# Reading the interface between a minibinder and RsmD

The starting design is a 67-residue minibinder that lays a short strand alongside a strand of its target, the bacterial 16S rRNA (guanine(966)-N(2))-methyltransferase RsmD. Every structure and binding outcome here is computed, with no experimental measurement behind it.

Target sequence: MRIIAGKFKGRTVKFPKSNLVRPTTDKTKESLFNYLVHSIDFDGIKVCDVYAGSGSLGLEALSRGAGEVHFVEKDFHVSKMLEENINSLNAKDDCKIFRMEAVKFSKISEHDSYDLILADPPFFKFDIHDAVKNLLERNYLNDDGILIIERSIQTKKEDEAAFGIEAFKKIGDSLIYQFEKSPREN

Starting design: MPDFEGLSREELKKALIEIFNREAKWQYIDPDDDFGLEDLAEFVEEFIDSDEARRAARAALRVARRR

The backbones of binder Trp26, Tyr28 and Asp30 hydrogen-bond to those of target Ile97 and Arg99. At one end of this pairing, Trp26 nestles among target Glu83, Ile86, Lys92 and Ile97. At the other, binder Asp30 and Asp32 form salt bridges with target Lys104. The binder's second helix rests against target Phe76 and Lys80.

Each step alters the parent, meaning the best design so far, and is compared with it. Substitutions are always in the binder, and residues numbered above 67 always belong to the target.

## Step 1. Tyr28Leu, Asp30His, Asp34Trp and Leu40Val

With these four substitutions, predicted binding is weaker. In the parent, Tyr28 lies against target Phe98 and Met100, and Asp30 pairs with Lys104, while Asp34 and Leu40 only graze the target. Losing the ring and the charge pair could explain the result, but the variant cannot be placed reliably, and no single change can be blamed.

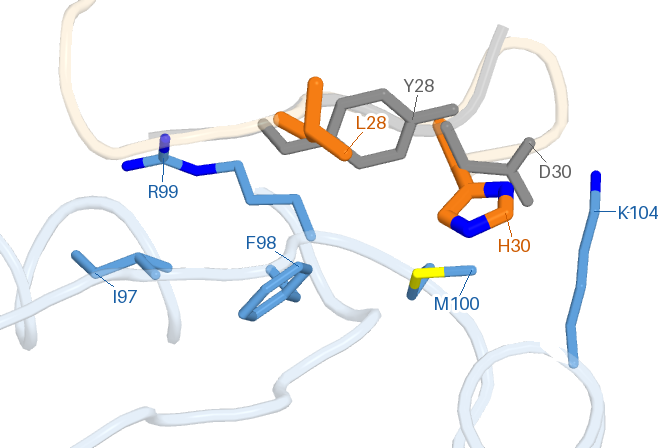
Asp30His and Tyr28Leu overlaid on the parent's pose, with old side chains gray, new ones orange, and target Ile97, Phe98, Arg99, Met100 and Lys104 blue. Only one of the repeated predictions is pictured each time, with dashes for its possible hydrogen bonds; only those that persist from model to model count as bonds in the text.

## Step 2. Phe35Ser

Phe35Ser brings a predicted gain and is carried forward. The phenylalanine, in the loop before the second helix, touches target Phe76 and Arg99, whereas serine keeps only the Phe76 contact. The contacts alone do not explain the improvement, though a small polar residue may be easier for this loop to accommodate.

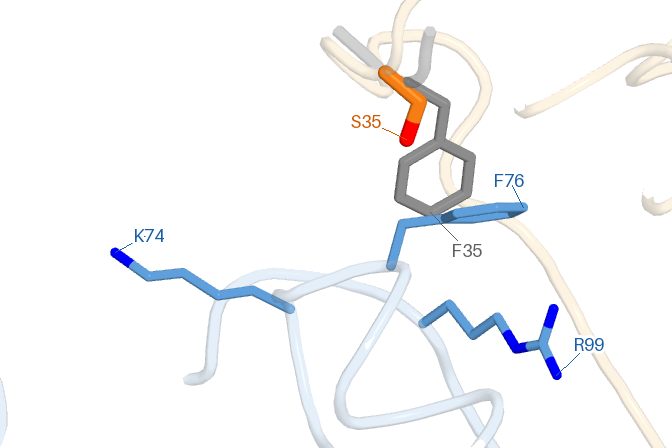
Phe35Ser beside target Lys74, Phe76 and Arg99.

## Step 3. Asp30Leu

The Asp30Leu variant is predicted to bind far more weakly. Sitting just past the binder's strand, Asp30 makes a backbone hydrogen bond with target Arg99, touches Met100 and forms a salt bridge with Lys104. Leucine has a similar branched shape but no charge. Its contacts are uncertain, so the missing salt bridge is a likely cause rather than an established one.

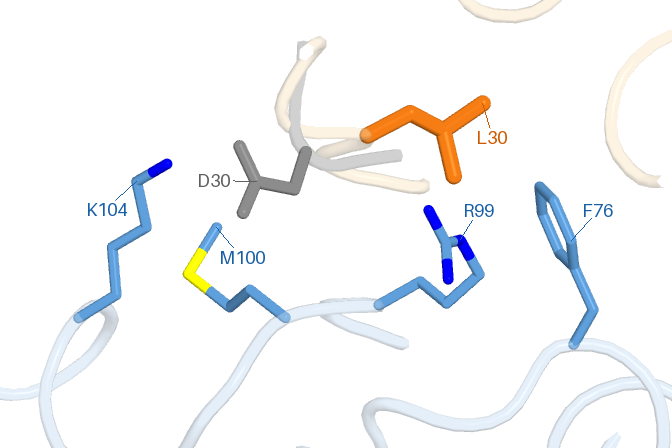
Asp30Leu with target Phe76, Arg99, Met100 and Lys104.

## Step 4. Trp26Tyr

Trp26Tyr ranks lower than the parent. From the loop just before the binder's strand, tryptophan spans the space between target Ile97 and the helical residues Glu83, Ile86 and Lys92. Tyrosine's smaller ring probably covers that surface less fully, although the model offers no dependable placement in which to check this.

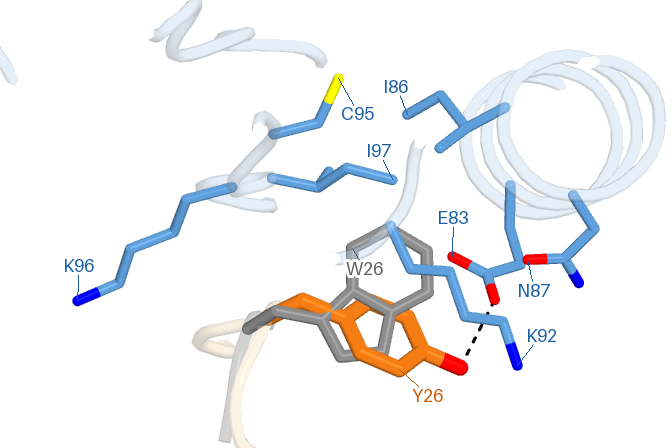
Trp26Tyr among target Glu83, Ile86, Asn87, Lys92 and Ile97.

## Step 5. Glu46Arg

Reversing a charge with Glu46Arg is predicted to destabilize the complex. In the parent, this glutamate on the second helix forms a salt bridge with target Lys80. Arginine finds a different partner, Glu84, but also brings positive charge close to Lys80. The new pairing apparently fails to repay both the lost bridge and the added repulsion.

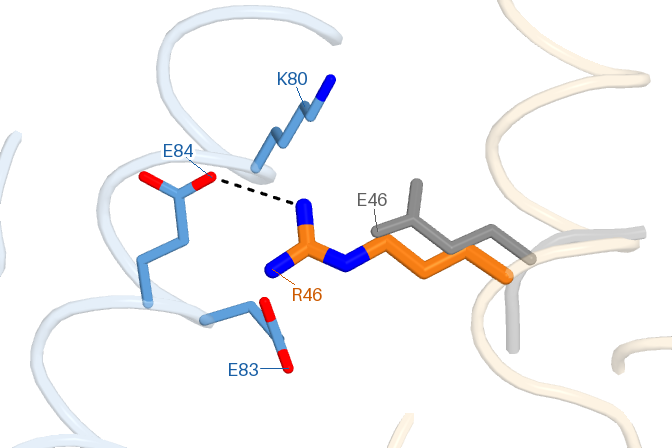
Glu46Arg facing target Lys80, Glu83 and Glu84.

## Step 6. Trp26Asp

Trp26Asp gives a predicted loss. Aspartate keeps the backbone hydrogen bond to target Ile97 and adds a salt bridge with Lys92, while binder Gln27 gains a hydrogen bond to Glu83. However, the tryptophan's broad packing disappears, and the new carboxylate sits near the similarly charged Glu83. Together with step 4, this suggests that a large ring is worth more here than added polar contacts.

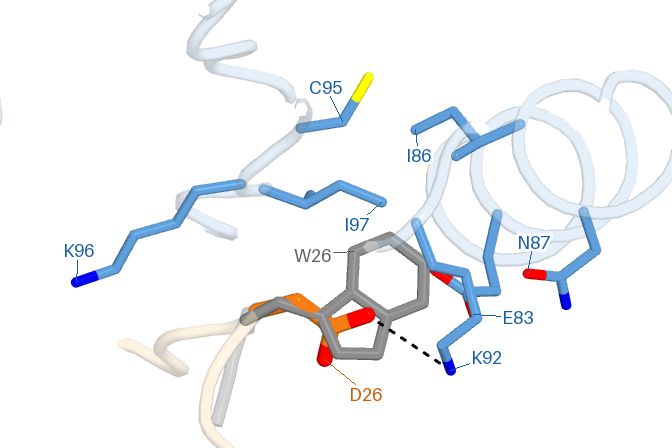
Trp26Asp among target Glu83, Ile86, Lys92 and Ile97.

## Step 7. Gln27Tyr

Predicted binding is much stronger with Gln27Tyr, and this variant becomes the parent. Before the change, the glutamine on the binder's strand simply leans on target Ile97. Tyrosine keeps that contact, extends across Glu83 and Arg99, and hydrogen-bonds to Ser79. A rigid ring with a polar tip seems well suited to the gap between the target's strand and helix.

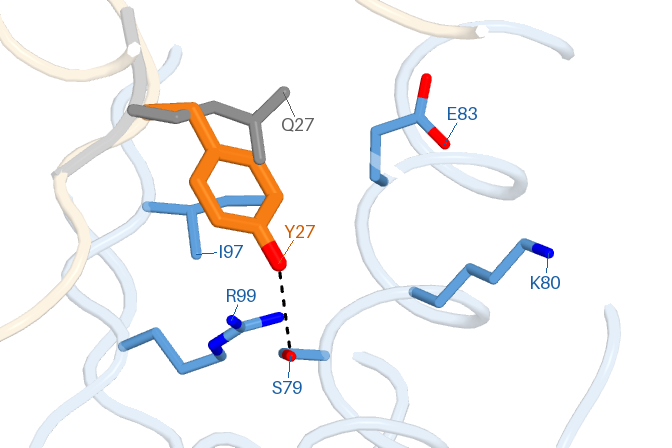
Gln27Tyr with target Ser79, Lys80, Glu83, Ile97 and Arg99.

## Step 8. Tyr27Leu, Ile29Val, Asp30Glu and Ser35Asn

This combination ranks far lower. Leucine cannot reproduce Tyr27's hydrogen bond to target Ser79, valine shortens the side chain resting on Arg99, glutamate lengthens the one paired with Lys104, and asparagine enlarges the one beside Phe76. Several modest mismatches may add up, but the variant's binding geometry is unresolved and their effects cannot be separated.

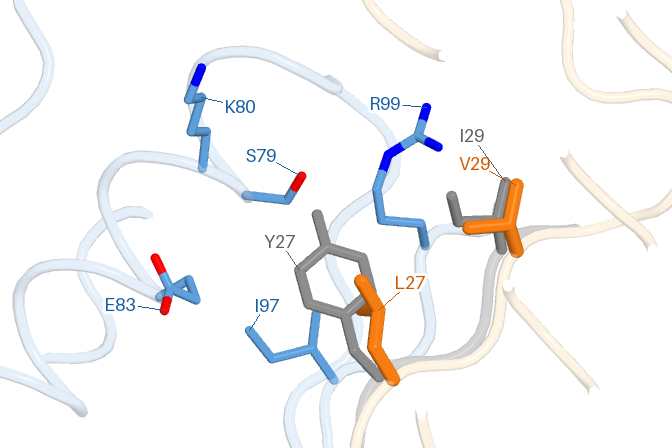
Tyr27Leu and Ile29Val near target Ser79, Glu83, Ile97 and Arg99.

## Step 9. Trp26Ile, Tyr27Asp, Ile29Trp and Asp33Glu

A large predicted loss follows these substitutions. They remove both rings that lie against target Glu83 and Ile97, and may put an acid near Glu83. They also alter two partners of Arg99: Ile29, which touches it, and Asp33, which forms a salt bridge with it. No trustworthy arrangement emerges, though steps 4, 6 and 7 make the lost rings reasonable suspects.

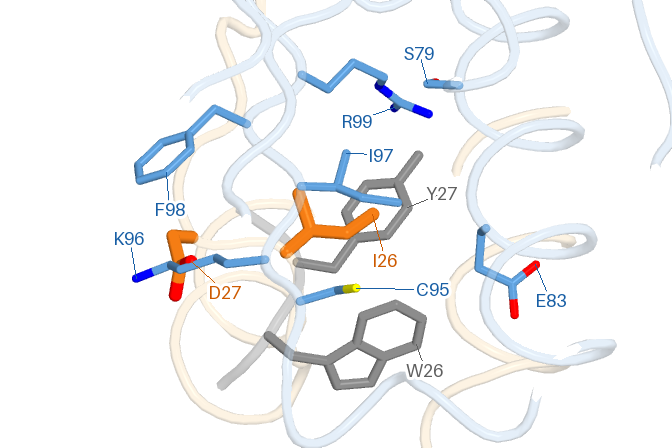
Trp26Ile and Tyr27Asp overlaid on the parent's pose, near target Ser79, Glu83, Ile97 and Arg99.

## Step 10. Ala24Val, Tyr27Gln, Phe43Leu and Phe47His

This variant is predicted to bind more tightly, and all four substitutions pass into the new parent. Gln27 gives up tyrosine's bond to target Ser79 but hydrogen-bonds to Glu83 and Arg99 while still touching Ile97. On the second helix, Leu43 contacts Phe76 and Arg99, where phenylalanine met Phe76 and Lys80. His47 turns a packing contact with Glu83 into a hydrogen bond. Position 24 has no persistent target contact before or after.

Elsewhere, binder Asp33 loses its bridge to Arg99, and Glu46 comes near the negative Glu83. Better polar pairing around Glu83 may outweigh these costs, but the gain belongs to the set and does not show that glutamine alone beats tyrosine.

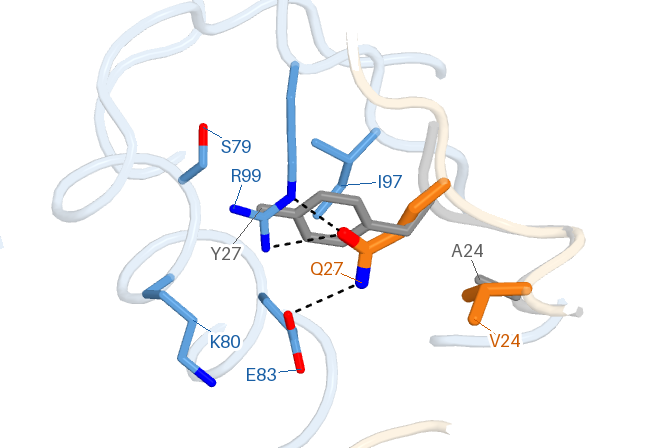
Tyr27Gln and Ala24Val, shown with target Ser79, Glu83, Ile97 and Arg99.

## Step 11. Asp30Leu, Asp34Glu, Asp39Pro and Leu40Val

Together these are predicted to destabilize the complex severely. Asp30Leu, already very costly alone, again removes a charged partner of target Lys104. Proline may disturb the second helix where Asp39 meets Phe76. Asp34Glu lengthens a side chain paired with Lys74, and Leu40Val trims one that only brushes Phe76. How the variant would sit remains unclear.

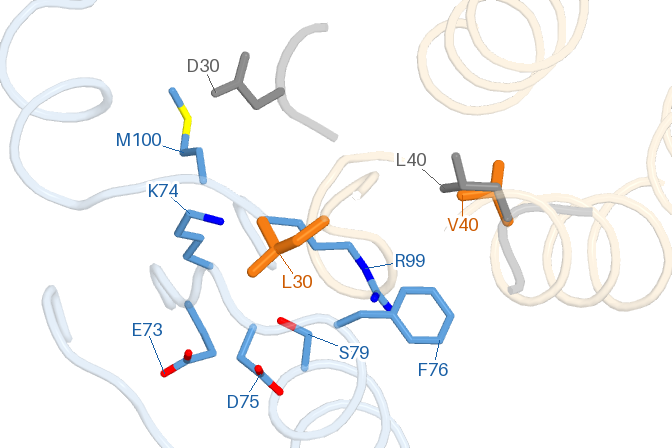
Asp30Leu and Leu40Val overlaid on the parent's pose, near target Lys74, Phe76, Arg99 and Met100.

## Step 12. His47Leu

His47Leu leaves predicted binding essentially unchanged, so the parent keeps histidine. Leucine rests against target Glu83 instead of hydrogen-bonding to it, and binder Leu43 loses touch with Arg99. This helix position seems to accept either kind of contact, which cautions against crediting step 10 to the histidine's hydrogen bond.

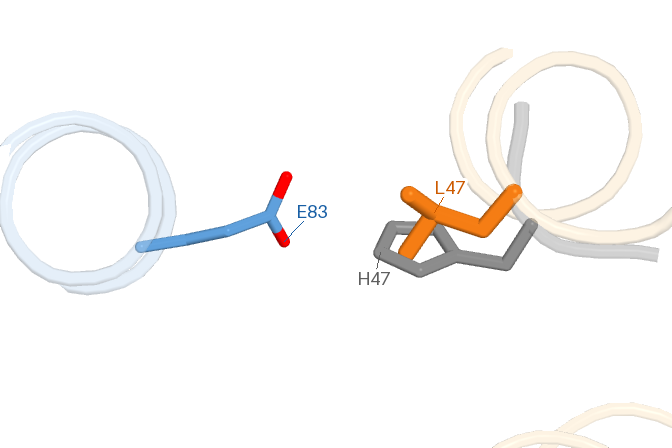
His47Leu next to target Glu83.

## Step 13. Lys25Pro, Gln27Phe, Leu43Glu and His47Glu

The variant ranks about level with the parent and is not adopted. Phe27 trades glutamine's hydrogen bonds for packing against target Glu83 and Arg99, while position 25 still only skims Lys96. Both new glutamates form salt bridges with Lys80, and Glu43 also pairs with Arg99, but both lie near the negative Glu83.

Meanwhile, binder Glu46 loses its Lys80 bridge along with its unfavorable approach to Glu83, and Asp33 gains a bridge to Lys74. The favorable and unfavorable changes plausibly cancel.

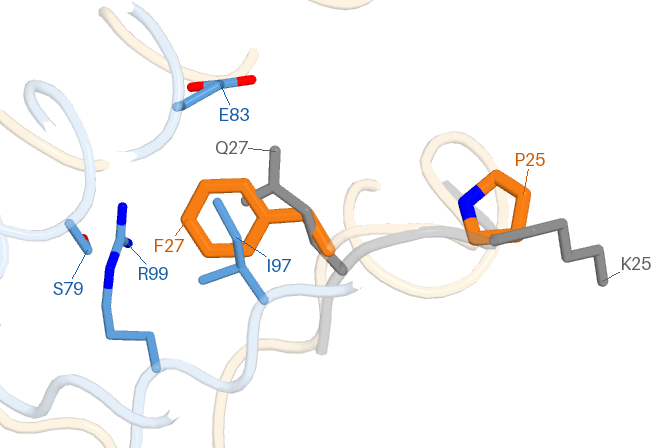
Gln27Phe and Lys25Pro, shown with target Ser79, Glu83, Ile97 and Arg99.

## Step 14. Gln27Tyr, Ser35Glu, Asp39Glu and Leu61Arg

Predicted binding is weaker with this set. Tyr27 replaces glutamine's hydrogen bonds with packing across target Glu83, Ile97 and Arg99, this time without the Ser79 bond of step 7. Positions 35 and 39 still touch Phe76, and position 61, on the third helix, has no lasting target contact.

Binder Ile29 and Leu43 both lose contact with Arg99, although Asp33 and Glu42 gain salt bridges to Arg99 and Lys80, respectively. The cause is not isolated, but a substitution that helps one parent evidently guarantees nothing in different company.

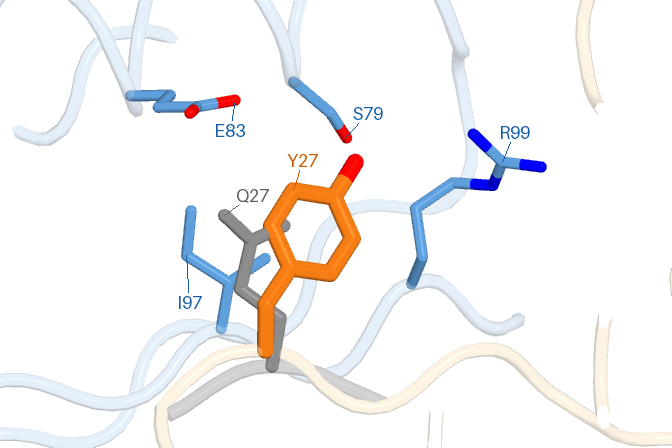
Gln27Tyr beside target Ser79, Glu83, Ile97 and Arg99.

## Step 15. Ile29Met

Ile29Met produces neither a clear predicted gain nor a loss, and isoleucine stays. Both side chains reach from the binder's strand to lie against target Arg99. Arginine has a hydrocarbon stem as well as a charged tip, and either nonpolar residue appears to be an adequate neighbor.

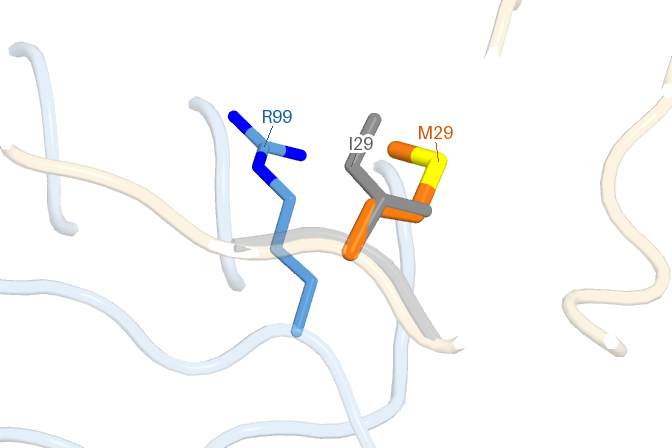
Ile29Met against target Arg99.

## Step 16. Tyr28Asp

With Tyr28Asp, the design is predicted to bind more weakly. Aspartate preserves the strand's backbone hydrogen bonds to target Ile97 and Arg99, still touches Phe98, and adds a salt bridge with Lys96. It loses the contact with Met100. As at position 26, a new charge pair seems a poor exchange for an aromatic ring covering nonpolar surface.

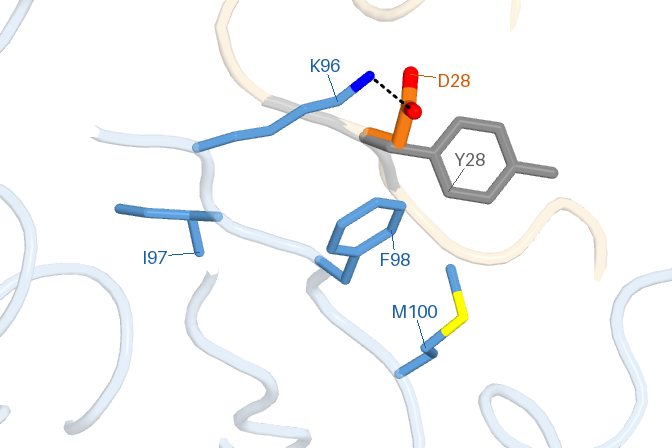
Tyr28Asp with target Lys96, Ile97, Phe98 and Met100.

## The final design and what RsmD favors

The best design overall is the variant from step 10, which is predicted to bind far more tightly than the start and has a confidently modelled interface. It carries Ala24Val, Phe35Ser, Phe43Leu and Phe47His, with position 27 back at its original glutamine.

Final design: MPDFEGLSREELKKALIEIFNREVKWQYIDPDDDSGLEDLAELVEEHIDSDEARRAARAALRVARRR

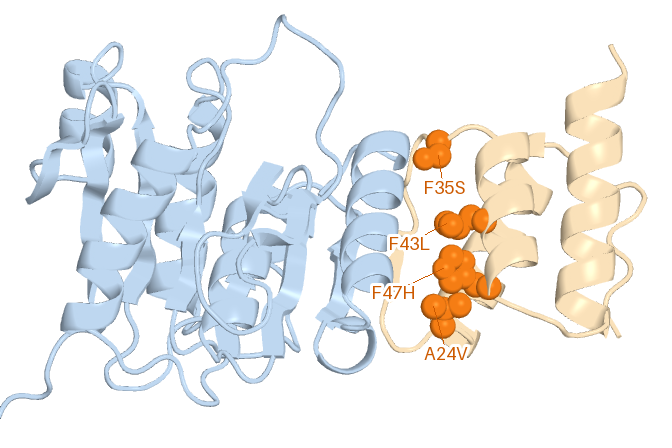
The whole final complex, with the target pale blue, the binder pale orange and the side chains that differ from the start as orange spheres.

The predictions favor a binder whose residues 26 to 30 pair through their backbone with target Ile97 and Arg99. Within that segment, they prefer tryptophan at 26 against Ile86 and Ile97, tyrosine at 28 over Phe98 and Met100, and aspartate at 30 beside Lys104. Position 29 accepts isoleucine or methionine. Position 27 does well when it engages both Glu83 and Arg99, through a tyrosine ring or glutamine's hydrogen bonds, depending on its surroundings.

Around this core, the favored design has a small serine at 35 and a leucine at 43 against target Phe76, an acid at 46 for Lys80, and histidine at 47 beside Glu83, where leucine serves about equally. The predictions argue against shrinking the rings at 26 and 28, replacing the acid at 30 with a nonpolar residue, or placing positive charge near Lys80. They also give little reason to pursue an extra salt bridge that sacrifices aromatic packing or brings another acid close to Glu83.